The target was Endonuclease III from Alphaproteobacteria.

Target sequence: MAKQLDYHTIREIFTRFEAAEAEPKGELDHVNAYTLVVAVALSAQATDVGVNKATKNLFPIADTPQKMLDLGEERLIEHIKTIGLYRNKAKNVMKLSRILVDDYGGEVPNSRAALESLPGVGRKTANVVLNMWWQYPAQAVDTHIYRFGNRSGVCPGKDVVAVERAIEDHIPTDFQQHAHHWMILHGRYTCKARKPLCGTCLIRDLCLFEDKNL

Starting binder sequence: QTIIERLVEIFKKSKGDWSDYTEDSLKQFWKFFIAEVDESGEPIEYNVESFLKWYKETYGKYFQ

Folding the sequences together gives this model.
Amino acid sequence: MAKQLDYHTIREIFTRFEAAEAEPKGELDHVNAYTLVVAVALSAQATDVGVNKATKNLFPIADTPQKMLDLGEERLIEHIKTIGLYRNKAKNVMKLSRILVDDYGGEVPNSRAALESLPGVGRKTANVVLNMWWQYPAQAVDTHIYRFGNRSGVCPGKDVVAVERAIEDHIPTDFQQHAHHWMILHGRYTCKARKPLCGTCLIRDLCLFEDKNL
Amino acid sequence: QTIIERLVEIFKKSKGDWSDYTEDSLKQFWKFFIAEVDESGEPIEYNVESFLKWYKETYGKYFQ
């Protein structure tokens, strides 16, 4: 297990990730916590590209729960009818918007339990919103993050909880919005389990992994 | 005897510090192993030998 890298090295690593791809592919368009909740709810069994196309004209006119309620379900359907399951998704968006207005003062709640209680909001949606709300990753540490973090020294940990703690504690706040996504993509496509592509790795010079594949 | 129980026994006999590799940790590594194999599409059997090979290739030294 690699030793924890110092702050300046971690900042340089994420500076390089950001320079290579400032916005990781497949991210859902949003302007605030509410539109992110809506976008992720719409993304169930749909593509991010398809959701972004549907929300392009929607979010400018309905970027708060109250504005969505004012728009109404039928007008919402006109925007999202290109997405699978759009009738049920529209019902859920209207229901969750009503709950946010009535029970949360028009604001998105800042807890996983409260978010998961919203219609059409599961753990995935709640995790994504928590990432945006606190600028910390709310996505579970998967095998790609775990491998990369422990090999490189970016976020080493004996288990998933320890790695999540290391991400929160040691990755600079200004990178937290995209940190999980950058690490997932890097682990999947460069820092692979078998034969990592260390020869093309943009942070090879900073990585603590002793068994680099050059 | 389950695969996890067998992994716990092997792990206890290794040179590694047991406090670093709890039963819950081994369950999590097993989940990671399954995910990696499924994603690769390779015809790798889900057994102790394949897991230990994967672990060594991935992390380098935890089962010396």
């Amino acid at each position: 297990m690699a030793k924890q890298l110092d702050y300046h090295t971690i900042r340089e690593i994420f500076t390089r990730f950001e320079a290579a791809e400032a916005e990781p592919k497949g991210e859902l368009d949003h302007v605030n916590a509410y539109t992110l909740v809506v976008a992720v709810a719409l993304s169930a069994q749909a593509t991010d590209v398809g959701v972004n196309k549907a929300t392009k004209n929607l979010f400018p006119i309905a970027d708060t729960p109250q504005k969505m309620l004012d728009l109404g379900e039928e007008r919402l359907i006109e925007h999202i009818k290109t997405i699978g399951l759009y009738r049920n998704k529209a019902k859920n968006v209207m229901k969750l918007s009503r709950i946010l207005v009535d029970d949360y003062g028009g604001e998105v709640p800042n807890s996983r339990a409260a978010l998961e209680s919203l219609p059409g909001v599961g753990r995935k949606t709640a995790n994504v919103v928590l990432n945006m709300w606190w600028q910390y990753p709310a996505q579970a540490v998967d095998t790609h993050i775990y491998r990369f973090g422990n090999r490189s020294g970016v976020c080493p940990g004996k288990d998933v909880v320890a790695v999540e703690r290391a991400i929160e504690d040691h990755i600079p706040t200004d990178f937290q919005q995209h940190a999980h996504h950058w690490m997932i993509l890097h682990g999947r496509y460069t820092c692979k389990a078998r034969k990592p592509l260390c020869g093309t790795c943009l942070i090879r010079d900073l990585c603590l992994f002793e068994d680099k594949n050059l | 005897q389950t695969i996890i129980e067998r992994l716990v026994e092997i792990f206890k006999k290794s040179k590694g510090d047991w406090s670093d590799y709890t039963e819950d940790s081994l369950k999590q590594f097993w989940k990671f192993f399954i995910a990696e194999v499924d994603e690769s599409g390779e015809p790798i059997e889900y057994n102790v030998e394949s897991f230990l090979k994967w672990y060594k290739e991935t992390y380098g030294k935890y089962f010396q």

Every structure and binding effect described here was predicted by computation rather than measured.

The first variant combined the binder substitutions E42W and Y62V, and the predicted effect was strongly negative. In the starting binder's loops, E42 had formed a salt bridge with target R194, while Y62 had rested against target M1 and hydrogen-bonded to its backbone. The variant could not be placed reliably on the target. Tryptophan lacks the charge for the bridge and valine the hydroxyl for a hydrogen bond, so either loss may have mattered.

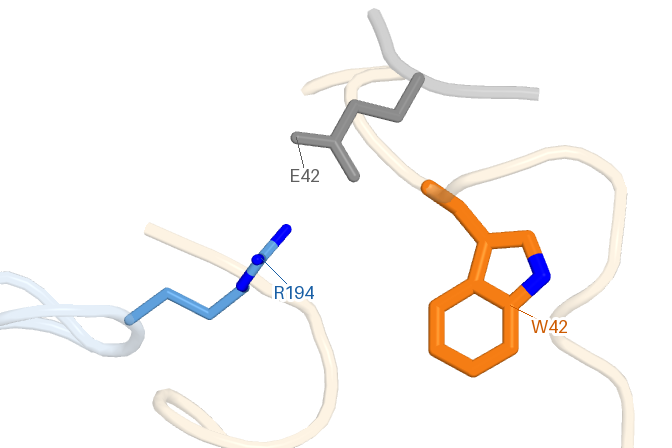
E42W is overlaid on the earlier design's pose near target R194, with the old side chain gray, the new one orange and the target residue blue. In every panel, a dashed line is a polar contact in that particular model; the description keeps to bonds found in a majority of the models.

E36M, in helix 2 of the starting binder, was predicted to be severely damaging. E36 had packed against and hydrogen-bonded to target T143 and paired with the positive charge of target R147. With methionine, no dependable complex emerged. Its similar length but nonpolar character suggested that filling the space was not enough here.

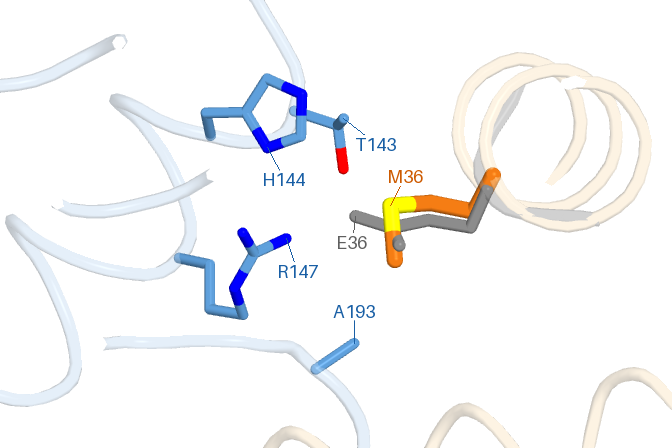
E36M is superimposed on the earlier pose among target T143, H144, R147 and A193.

The calculation disfavored the pair F32M and E42N. The ring of F32, in helix 2, had lain across target D142, T143, Y146 and V160, and E42 had paired with target R194. The variant's position was uncertain. Flexible methionine may have covered the patch less well, and neutral asparagine could not form a salt bridge, but their effects were not separated.

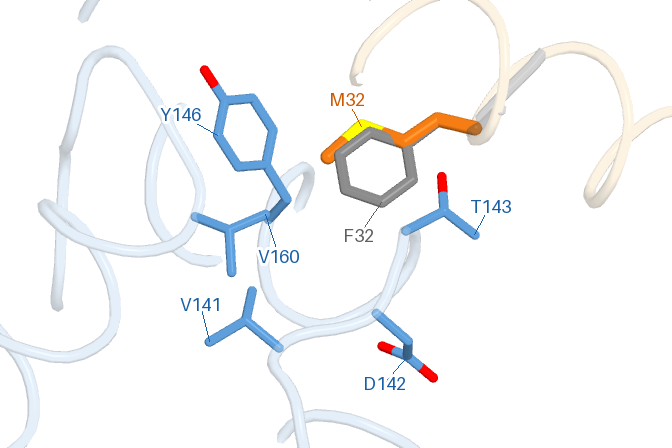
F32M is laid onto the earlier pose beside target D142, T143, Y146 and V160.

S25Q, in helix 2, was predicted to be beneficial. Serine had only grazed target K158, whereas glutamine packed against target D159 and hydrogen-bonded to it. Binder Y21 also gained contact with target K158. The longer polar side chain probably spanned a gap to this target loop that serine could not. This variant replaced the starting design as the running best.

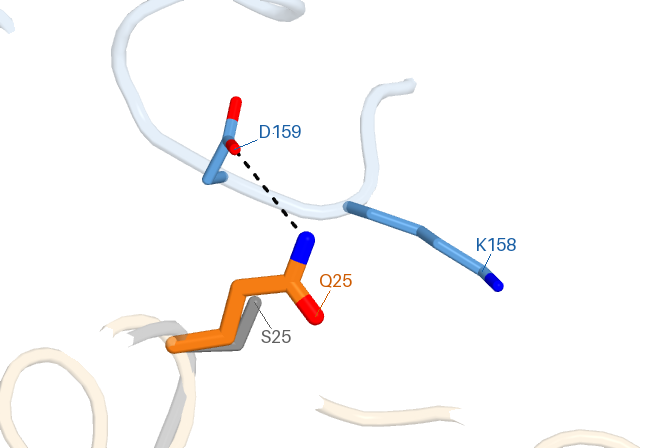
S25Q is shown with target K158 and D159.

Together, E39S and S40N in helix 2 were predicted to be highly deleterious. E39 had made a hydrogen bond to target H144 and a salt bridge with target R188, while S40 had no lasting partner. No reliable binding mode was found. Losing the reach and charge of glutamate was the likelier cause, although S40N could have contributed.

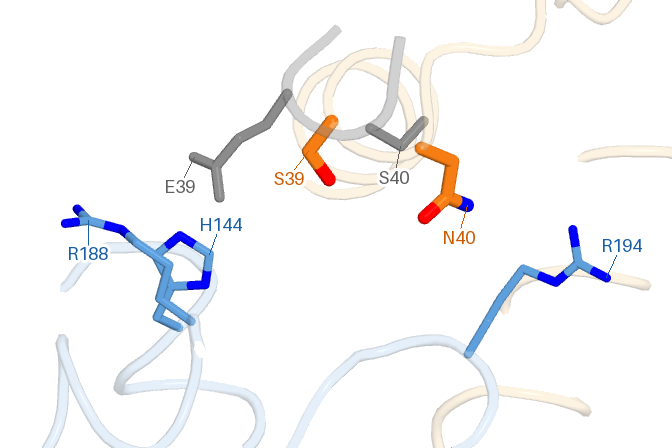
E39S and S40N appear with target H144, R188 and R194.

For E39K with T58I, the predicted effect was sharply negative. T58, in helix 3, had nestled against target R147 and A193, with a backbone hydrogen bond to target R151. The variant had no well-defined placement. Lysine put a positive charge where E39 had paired with target R188, making repulsion plausible, but the bulkier isoleucine could also have been responsible.

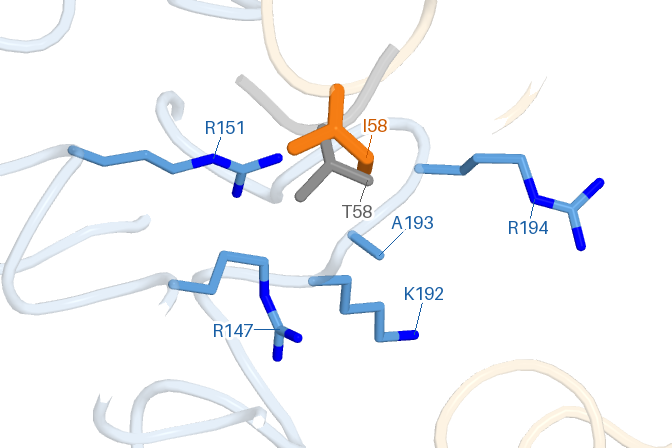
T58I is overlaid on the earlier pose near target R147, R151, A193 and R194.

The variant carrying F29M and T58F was heavily disfavored by the calculation. F29, in helix 2, had packed against target Y146, and T58 had fitted beside target R147 and A193. The new complex was too uncertain to interpret. Removing an aromatic ring at one site or crowding one into the other might have spoiled the fit.

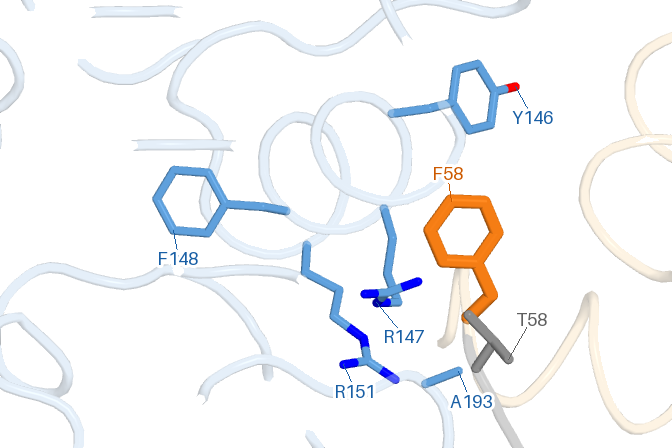
T58F is drawn with target Y146, R147, R151 and A193.

The loop substitution I44V was predicted to be neutral. Neither side chain made steady contact with the target, which may explain why removing a methyl group mattered little. Binder D17 gained a hydrogen bond to the backbone of target M1, and binder Y62 met target A2, without evident benefit. I44V was not kept.

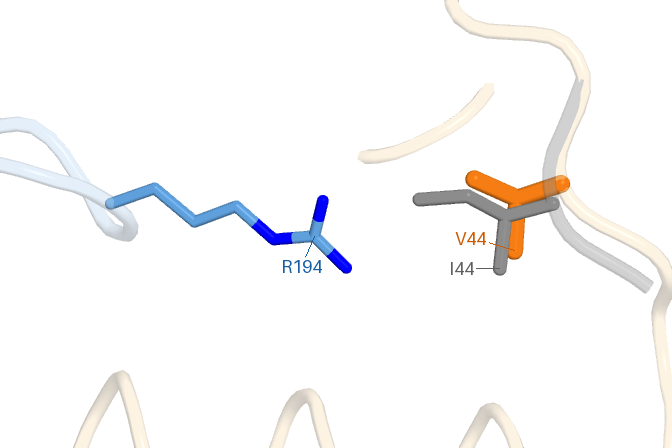
I44V is shown with target R194.

On its own, T58I was predicted to be severely deleterious. Threonine's contacts with target R147, R151 and A193 gave way to an unresolved binding mode. Isoleucine replaces a hydroxyl with a larger nonpolar group, so the site probably needed small size, polarity or both, consistent with the variant containing T58F. Because T58I sufficed for a large loss, its earlier pairing could not establish that E39K was harmful.

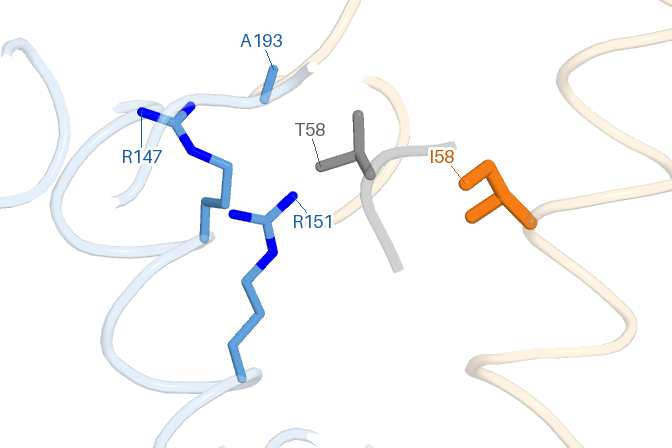
T58I is superimposed on the earlier pose beside target R147, R151 and A193.

F29L and A35Q, both in helix 2, were together favored by the calculation. Leucine preserved the packing against target Y146, so that contact did not require an aromatic ring. Where alanine had no steady partner, Q35 lay against target D142 and T143, hydrogen-bonding to the former and to the backbone of the latter. Binder Q28 also gained contact with target D159. The added polar contacts offered a plausible explanation, though neither substitution was tested alone. Both joined S25Q in the running best.

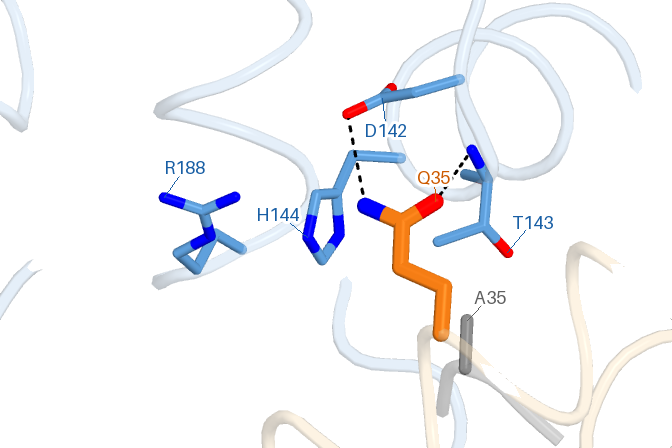
A35Q appears with target D142, T143, H144 and R188.

W54S, in helix 3, had a strongly negative predicted effect. Tryptophan had only brushed target T143 and A193, yet with serine the binder found no convincing position. Such light contacts did not explain the result. The large ring may instead have supported the binder's own fold.

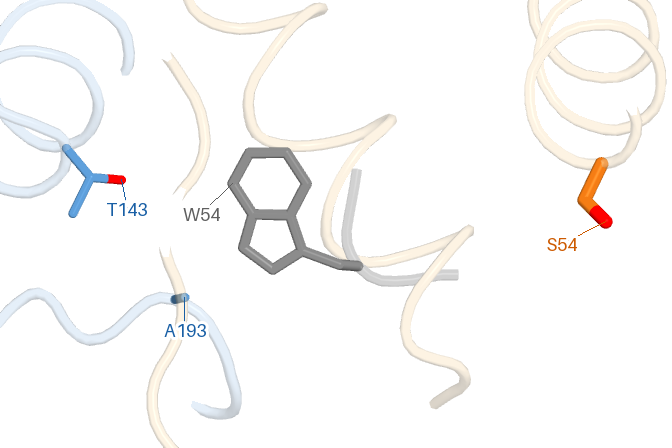
W54S is laid onto the earlier pose near target T143 and A193.

The loop substitutions D20Y and E42Q were predicted to be very damaging in combination. D20 had formed a salt bridge with target K158, and E42 with target R194. Both replacements were uncharged, and the complex could no longer be modelled with confidence. Acidic partners for these basic residues therefore seemed useful, although their individual worth remained unknown.

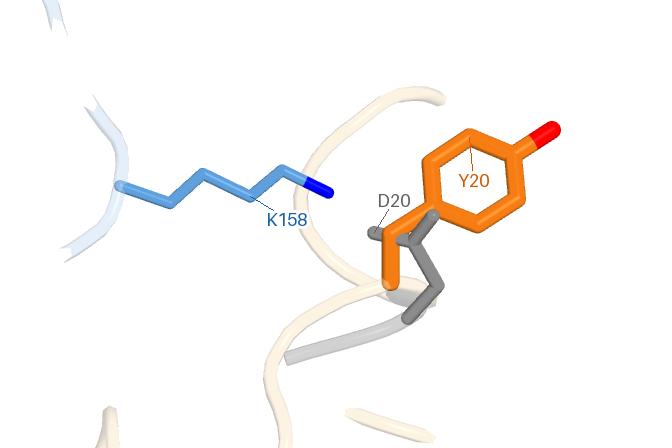
D20Y is overlaid on the earlier pose beside target K158.

The calculation strongly disfavored F32T combined with Y59F. F32 had covered target D142, T143, Y146 and V160, while Y59, in helix 3, had leaned on target Y146 and R147. No trustworthy arrangement was obtained for the variant. Threonine was probably too small to replace the phenylalanine ring, but losing the tyrosine hydroxyl might also have had a cost.

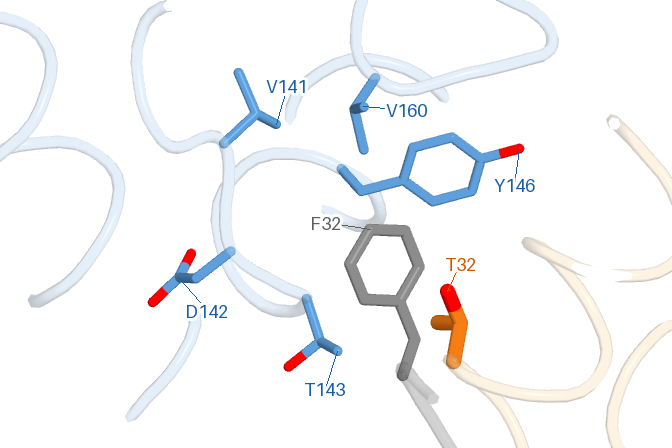
F32T is drawn among target D142, T143, Y146 and V160.

K31E with D38I, both in helix 2, was predicted to be advantageous. Position 31 made no steady target contact before or after. D38 had also lacked one, but I38 packed against target Q45 and A46, and binder I34 now met target Q45. Binder Q35 exchanged its hydrogen bonds to target D142 and T143 for bonds to the backbone of target Q45 and A46, while binder E57 lost its packing against target R194. Nonpolar contact with the newly engaged target loop may have outweighed the losses, though the charge reversal at position 31 could also have helped. Both substitutions entered the running best.

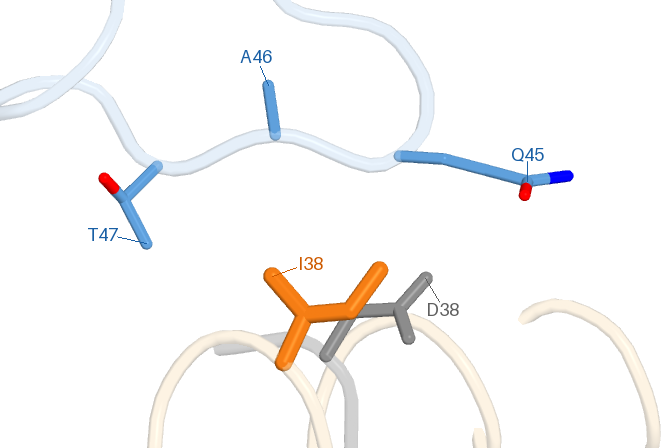
D38I is shown with target Q45, A46 and T47.

D17P, in a binder loop, was predicted to be tolerated, with essentially no change. D17 had made a backbone hydrogen bond with target K158, which proline merely skimmed. Binder Q28 lost contact with target D159, while binder Y62 gained hydrogen bonds to the backbone of target M1 and A2. These changes may have offset one another, and the running best was retained.

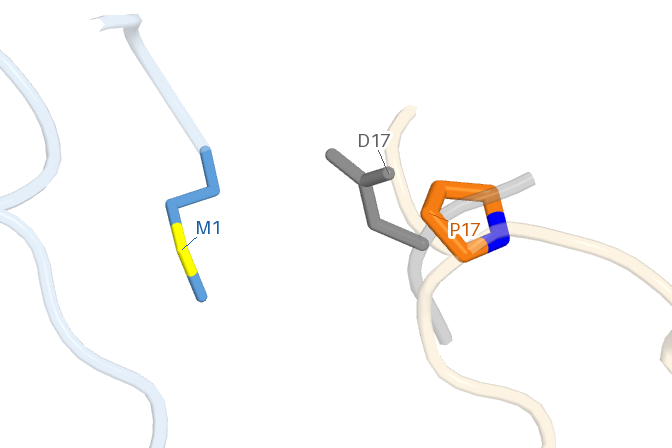
D17P appears with target M1.

The overall best design carried S25Q, F29L, K31E, A35Q and D38I. The calculation favored it far above the start and modelled its interface with confidence.

Final binder sequence: QTIIERLVEIFKKSKGDWSDYTEDQLKQLWEFFIQEVIESGEPIEYNVESFLKWYKETYGKYFQ

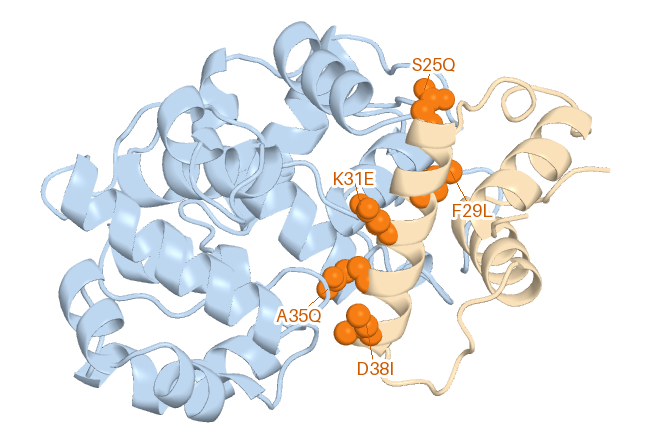
The final complex is shown with the target pale blue, the binder pale orange and the side chains that differ from the start as orange spheres.

Against this target, the predictions favored an interface carried by binder helices 2 and 3. At its center, aromatic F32 covered target D142, T143, Y146 and V160, supported by nonpolar L29 and aromatic Y59 against target Y146. Single substitutions gave the clearest support for keeping acidic E36 opposite target T143 and R147, small, polar T58 beside target R147 and A193, and bulky W54, possibly for the fold.

Around that center, the predictions favored a long polar side chain, Q25, reaching target D159. On the weaker evidence of paired substitutions, they also favored polar Q35 and nonpolar I38 against target Q45 and A46, and acidic D20, E39 and E42 facing target K158, H144 and R194, respectively. The changes to avoid, by the same calculations, were removing the interfacial acids, shrinking binder F32 or W54, and placing a larger hydrophobic side chain at binder position 58.